# Antibody mutations at a Tenacibaculum lipocalin-like protein

A tryptophan, set between a valine and a glutamate on a β-strand, marks this site on a lipocalin-like domain-containing protein from Tenacibaculum. The binder was an antibody Fv, with its heavy chain (HC) and light chain (LC) each numbered sequentially. All structures and binding effects here came from prediction, not measurement.

Target sequence: MKKLLVLLIAMLSLFSCSSDDENLDPFVGTWKLFSNRQGEVNECEKKTTIIINESGTYSSSYYYEENNACTNGNATGVWENAGNGIYEIKESGSNQVELANITFKDNNKTFVITETDNDNGVTKTYTIVYKRK

Starting Fv: VH: QVQLVQSGAELKKPGSSVKVSCKASGYISAYSYMNWVKQAPGQGLEWIGRIYLEDGETHYNQDFKDKATLTVDKSTNTAYMELSSLRSEDTAVYYCARTRISGALDWGQGTLVTVSS VL: DIQMTQSPSTLSASVGDRVTITCKASENINNELSWYQQKPGKAPKLLIYGASTLHTGVPSRFSGSGSGTDFTLTISSLQPDDFATYYCGQHKSLPLTFGQGTKVEVK

Binder residues carry HC or LC labels; unlabelled residues belong to the target. Each candidate was built on and compared with the baseline, the best design so far.

## 1. HC R100N + LC Y49K

Under HC R100N + LC Y49K, predicted affinity fell sharply. HC Arg100 in CDR-H3 had formed a salt bridge with Glu88, and framework LC Tyr49 had hydrogen-bonded to the same carboxylate. The candidate had no reliable pose, plausibly because Glu88 lost these partners.

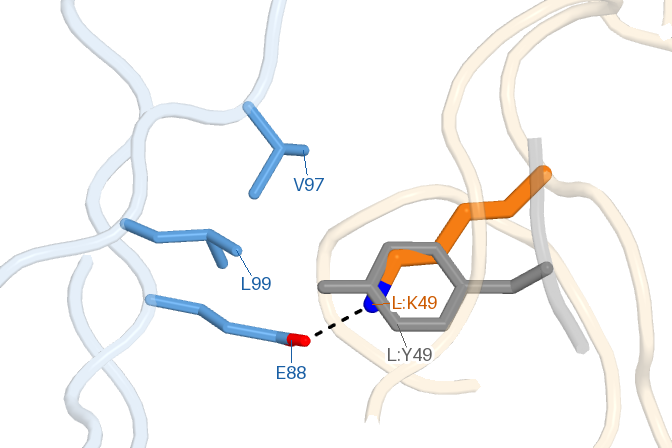
LC Y49K is shown near Glu88, Val97 and Leu99, with the old side chain gray, the new one orange and target residues blue. These views use one predicted model apiece and draw its polar contacts as dashes; only those that persist from model to model count as bonds in the text.

## 2. HC I28T + Y33E + Y52D + A104S

The predicted effect of HC I28T + Y33E + Y52D + A104S was beneficial. In CDR-H1, HC Ile28 had only grazed Glu54 and Ser55, whereas threonine packed against Ser55 and hydrogen-bonded to its backbone, as the HC Ser29 side chain ceased to. HC Ala30 gained packing on Gly56, and HC Ile101 a backbone hydrogen bond to Lys90. The other mutated positions made no lasting contact, but credit could not be divided. This became the baseline.

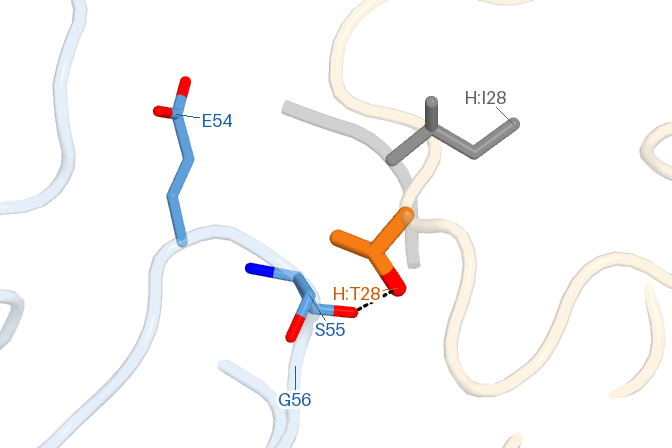
HC I28T is shown with Glu54, Ser55 and Gly56.

## 3. HC S29Q + A30T

With HC S29Q + A30T, the binder was predicted to bind less strongly. HC Gln29 kept the backbone hydrogen bond to Ser55. HC Thr30 packed on Val78 instead of Gly56, and HC Thr28 lost its bond to Ser55. Larger side chains may have fitted this part of CDR-H1 poorly.

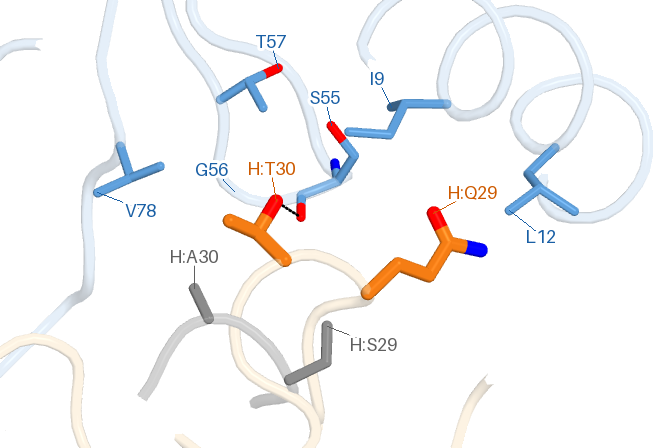
HC A30T and S29Q are shown with Ser55, Gly56, Thr57 and Val78.

## 4. HC D52N + R100T

Under HC D52N + R100T, computed affinity dropped steeply, and no dependable pose emerged. HC Asp52 in CDR-H2 had made no stable contact, while HC Arg100 had paired with Glu80 and Glu88. Replacing that long cation with short, neutral threonine was the likelier cause.

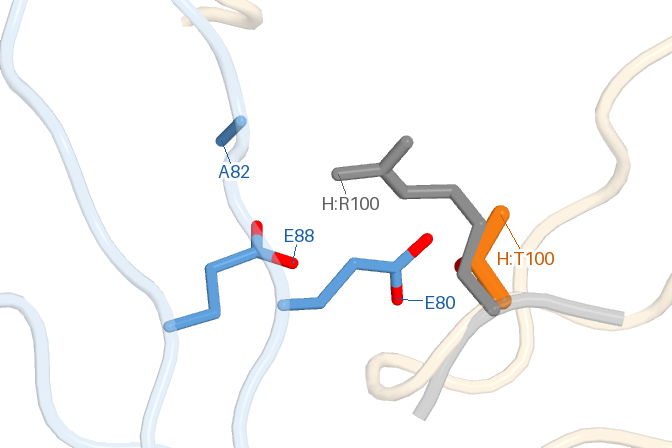
HC R100T is shown with Glu80, Ala82 and Glu88.

## 5. HC A30M + Y31R + R98K + LC T56L

The expected effect of HC A30M + Y31R + R98K + LC T56L was strongly detrimental. The pose moved. HC Met30 and HC Arg31 merely brushed Ser55, giving up their predecessors' contacts with Ser55, Gly56, Trp79 and Glu80. HC Lys98 preserved the salt bridge to Glu80. In CDR-L2, LC Leu56 packed on Asn84 and Ile86 but lacked the hydroxyl for threonine's hydrogen bonds to Gly83 and Asn84. Any of these losses could have contributed.

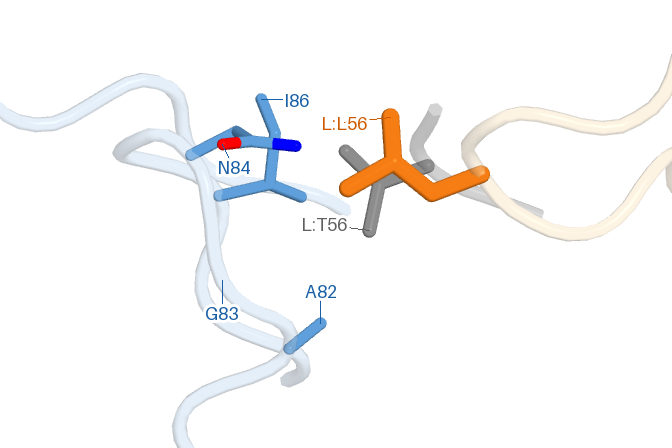
LC T56L is shown with Ala82, Gly83, Asn84 and Ile86.

## 6. HC S29Y + A30L + R100A + S102W

Carrying HC S29Y + A30L + R100A + S102W, the binder was expected to bind far less strongly. No pose was trustworthy. Bulky residues replaced small ones beside Ser55, Gly56 and Val97, while the charge facing Glu80 and Glu88 vanished. Either crowding or lost charge pairing could explain the result.

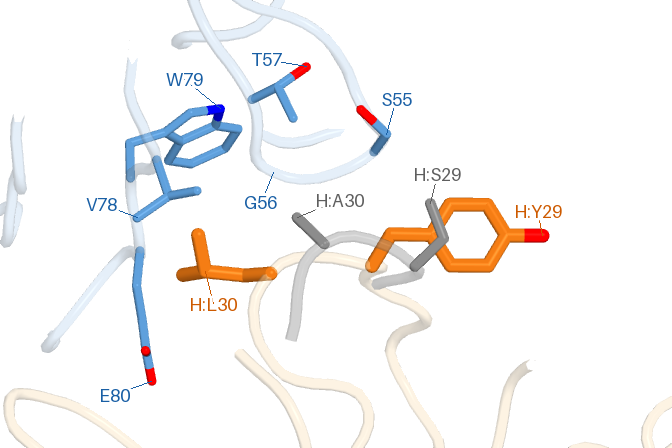
HC A30L and S29Y, laid onto the earlier pose, are shown with Ser55, Gly56, Val78 and Glu80.

## 7. HC Y31V + LC E32D

Under HC Y31V + LC E32D, predicted affinity went up. HC Tyr31 had hydrogen-bonded to the Trp79 backbone and packed on Glu80; valine made no persistent contact, nor did either residue at LC position 32 in CDR-L1. HC Thr28 moved from Ser55 to Trp79, and HC Ser29 now packed against and hydrogen-bonded to Glu80, although HC Ile101 lost its bond to Lys90. Removing the ring may have let CDR-H1 resettle. This became the baseline.

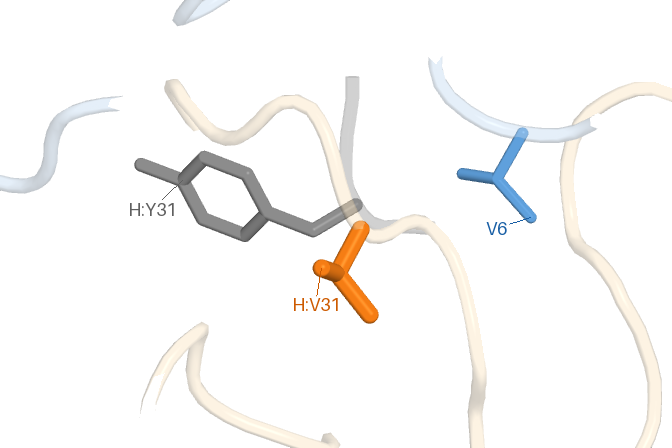
HC Y31V is shown near Val6, with the old binder laid onto the new pose.

## 8. HC R50I + LC H55M

The modelled effect of HC R50I + LC H55M was severely detrimental. HC position 50 in CDR-H2 stayed out of steady contact, and LC Met55, like histidine, only skimmed Glu88. However, HC Thr28 and HC Ser29 left Trp79 and Glu80 for Ser55. The mutated residues' own contacts did not explain this rearrangement.

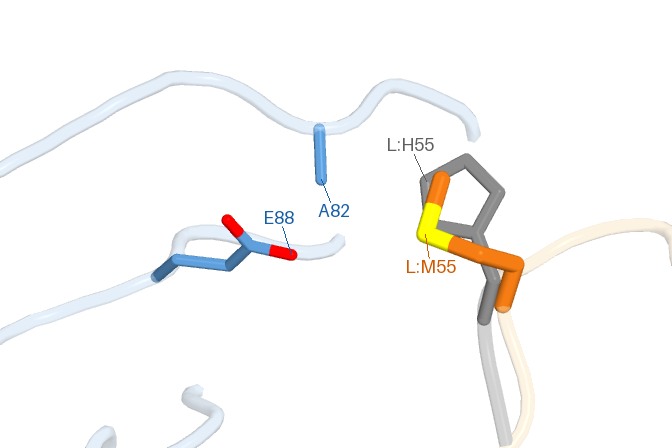
LC H55M is shown with Ala82 and Glu88.

## 9. HC S29L + E33L

With HC S29L + E33L, weaker binding was predicted. HC Leu29 made only glancing contact with Ser55 and Glu80, and HC position 33 remained uninvolved. HC Thr28 gained packing on Ser55, but this probably could not make up for losing serine's hydrogen bond to Glu80.

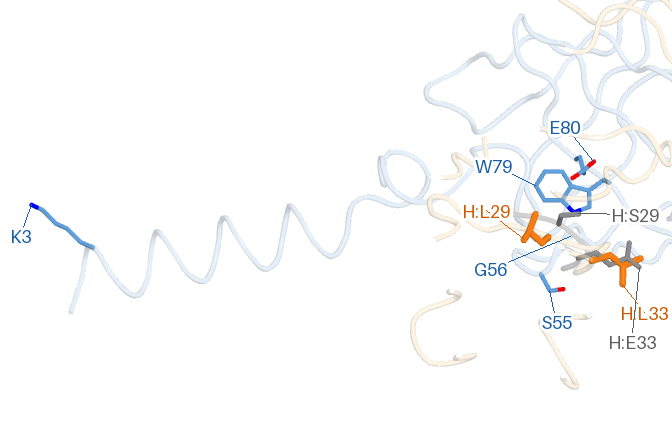
HC S29L and E33L are shown with Ser55, Gly56, Trp79 and Glu80.

## 10. HC S102H + LC T56P

Under HC S102H + LC T56P, computed affinity fell greatly. HC Ser102 had scarcely reached Val97; histidine packed there and hydrogen-bonded to Glu88. LC Pro56 retained packing on Ala82 and Ile86 but lost the bond to Asn84. The pose shifted, removing HC Thr28 packing on Trp79 and LC Tyr49 packing on Glu88. The new contacts apparently failed to compensate.

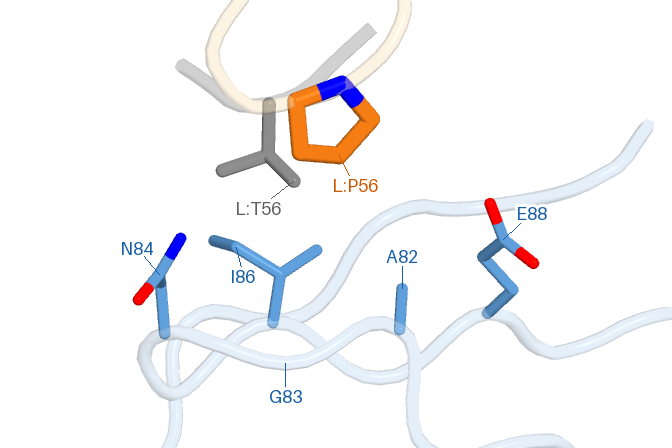
LC T56P is shown with Ala82, Asn84, Ile86 and Glu88.

## 11. HC S29K + A30S + R50H + LC H55W

The predicted effect of HC S29K + A30S + R50H + LC H55W was detrimental. HC Lys29 traded Glu80 for a backbone bond to Ser55, and HC Ser30 exchanged packing on Gly56 and Val78 for a hydrogen bond to Gly56. HC His50 made no lasting contact. LC Trp55 gained packing on Ala82, Glu88 and Leu99, but HC Ile101 lost its Glu80 bond and Ile89 packing while reaching Lys90 and Val97. Disturbing that central residue may have outweighed the gains.

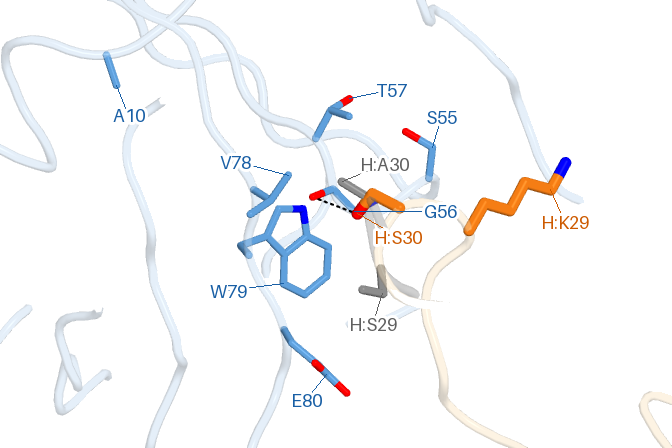
HC A30S and S29K are shown with Ser55, Gly56, Val78 and Glu80.

## 12. HC A30L + R50W + R98Q + LC Y49K

Given HC A30L + R50W + R98Q + LC Y49K, the binder was expected to bind much less strongly. Its pose was unresolved. Glutamine removed the charge paired with Glu80, lysine replaced the ring lying on Glu88 and Val97, and leucine added bulk beside Gly56. HC Arg50 had made no steady contact. No single cause could be isolated.

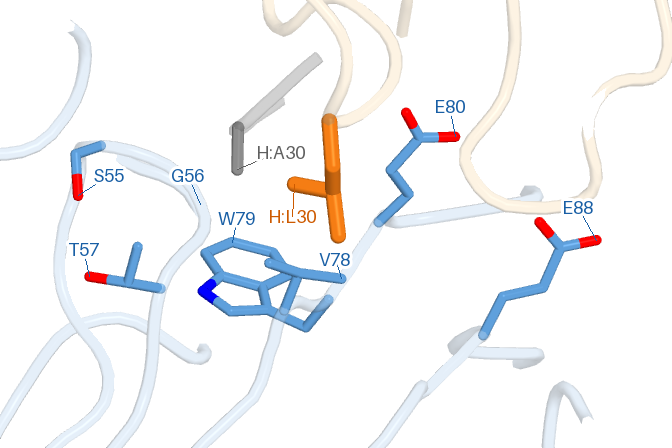
HC A30L, laid onto the earlier pose, is shown with Ser55, Gly56 and Val78.

## 13. HC E33D + LC Y49N

Under HC E33D + LC Y49N, predicted affinity plunged, leaving no credible pose. HC Glu33 had no stable target partner, so suspicion fell on LC Tyr49. Asparagine can hydrogen-bond but, like lysine, lacks the aromatic face that lay against Glu88 and Val97.

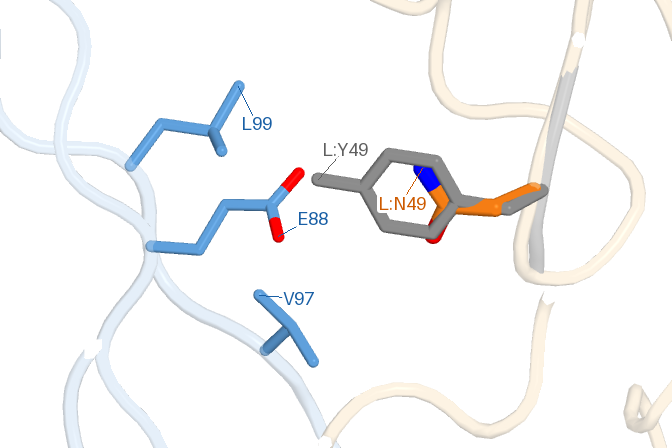
LC Y49N, laid onto the earlier pose, is shown with Glu88, Val97 and Leu99.

## 14. HC D55T + LC L96H

The computed effect of HC D55T + LC L96H was beneficial. Neither position, in CDR-H2 and CDR-L3 respectively, touched the target consistently before or after. Removing a negative charge might suit an acidic site, but the contacts offered no explanation. This became the baseline.

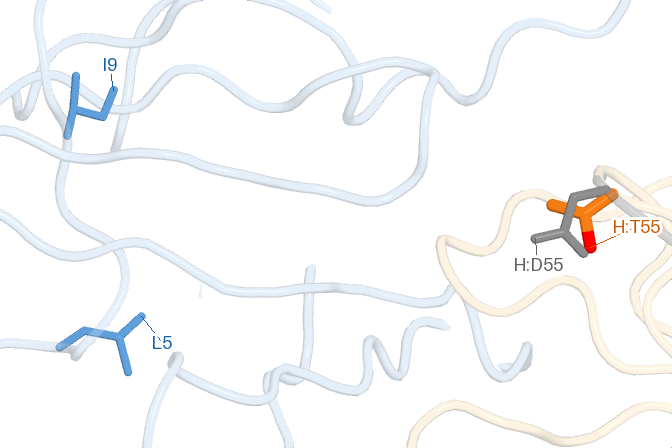
HC D55T is shown near Leu5 and Ile9.

## 15. HC S29V + I101V

With HC S29V + I101V, much weaker binding was predicted. HC Val29 lost Glu80 and only grazed Glu54 and Ser55. HC Val101, one carbon smaller than isoleucine, kept most contacts but no longer reached Ile89. The pose shifted: HC Arg100 gained a salt bridge to Glu80, while HC Thr28, HC Ala30 and LC Thr56 lost packing on Trp79, Val78 and Ile86, respectively. Both mutations may have loosened the fit.

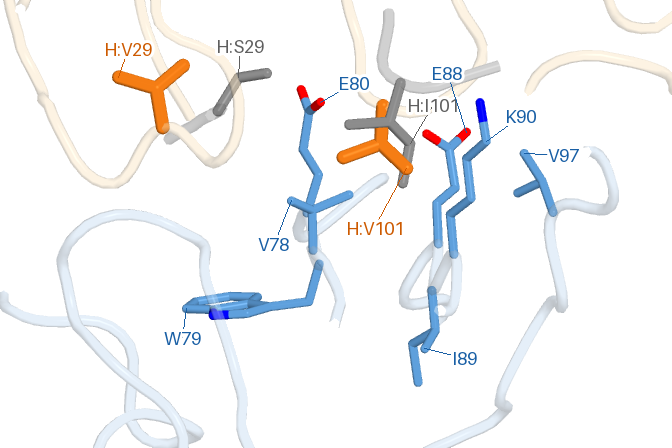
HC I101V and S29V are shown with Val78, Trp79, Glu80, Glu88 and Ile89.

## 16. HC T28N + T99Y + LC H55N + T56E

Under HC T28N + T99Y + LC H55N + T56E, modelled affinity declined steeply, with no reliable pose. HC Thr28 had packed on Trp79, and LC Thr56 had engaged Ala82, Asn84 and Ile86; HC Thr99 and LC His55 had been marginal. Added bulk near Glu80 or added negative charge might have been responsible.

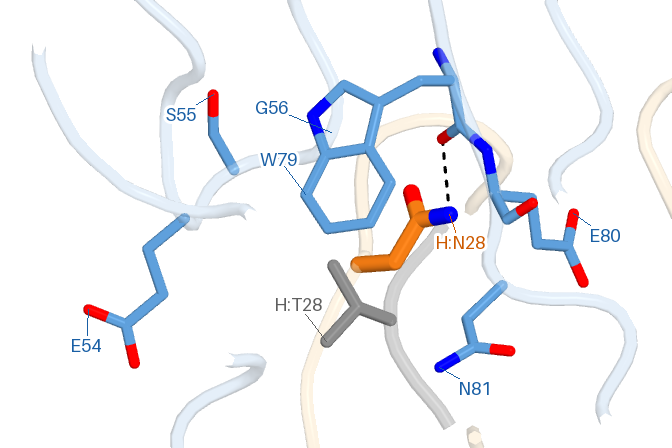
HC T28N is shown with Ser55, Trp79 and Glu80.

## 17. HC S102E + LC L54T

The expected effect of HC S102E + LC L54T was highly detrimental, and the pose was uncertain. HC Ser102 had only brushed Val97, and LC Leu54 in CDR-L2 had no regular contact. Since histidine at HC position 102 had reached Glu88, glutamate there may have been repelled.

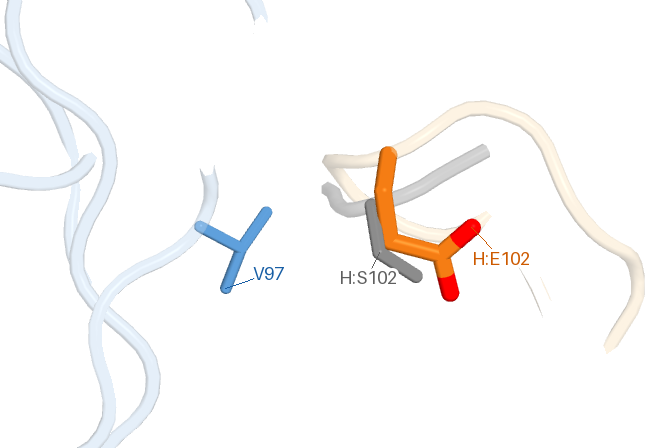
HC S102E is shown with Val97.

## What the target wants

Candidate 14 was the best overall, with a confidently modelled interface and far stronger predicted binding than the start. It carried HC I28T + Y31V + Y33E + Y52D + D55T + A104S and LC E32D + L96H.

Final Fv: VH: QVQLVQSGAELKKPGSSVKVSCKASGYTSAVSEMNWVKQAPGQGLEWIGRIDLETGETHYNQDFKDKATLTVDKSTNTAYMELSSLRSEDTAVYYCARTRISGSLDWGQGTLVTVSS VL: DIQMTQSPSTLSASVGDRVTITCKASENINNDLSWYQQKPGKAPKLLIYGASTLHTGVPSRFSGSGSGTDFTLTISSLQPDDFATYYCGQHKSLPHTFGQGTKVEVK

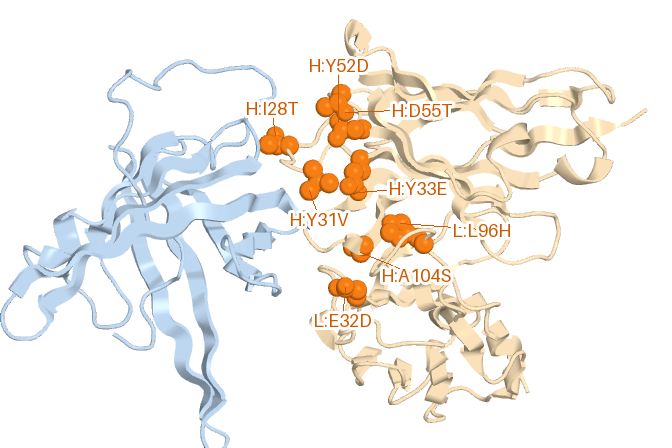
The whole final complex is shown with the target pale blue, the binder pale orange and side chains differing from the start as orange spheres.

Mutations always came in groups, so individual preferences remained inferences. The predictions favored positive charges at HC Arg98 and HC Arg100, facing Glu80 and Glu88, and a hydrophobic HC Ile101 spanning Val78 to Glu80 and reaching Glu88 and Ile89. They favored an aromatic hydrogen-bond donor at LC Tyr49 and a small hydroxyl-bearing LC Thr56 beside Asn84. In CDR-H1, they favored compact residues: HC Thr28 on Trp79, HC Ser29 bonded to Glu80 and HC Ala30 against Gly56 and Val78.

They disfavored neutralizing those arginines, replacing LC Tyr49 or LC Thr56, enlarging HC positions 29, 30 or 102, and placing acidic side chains near Glu88.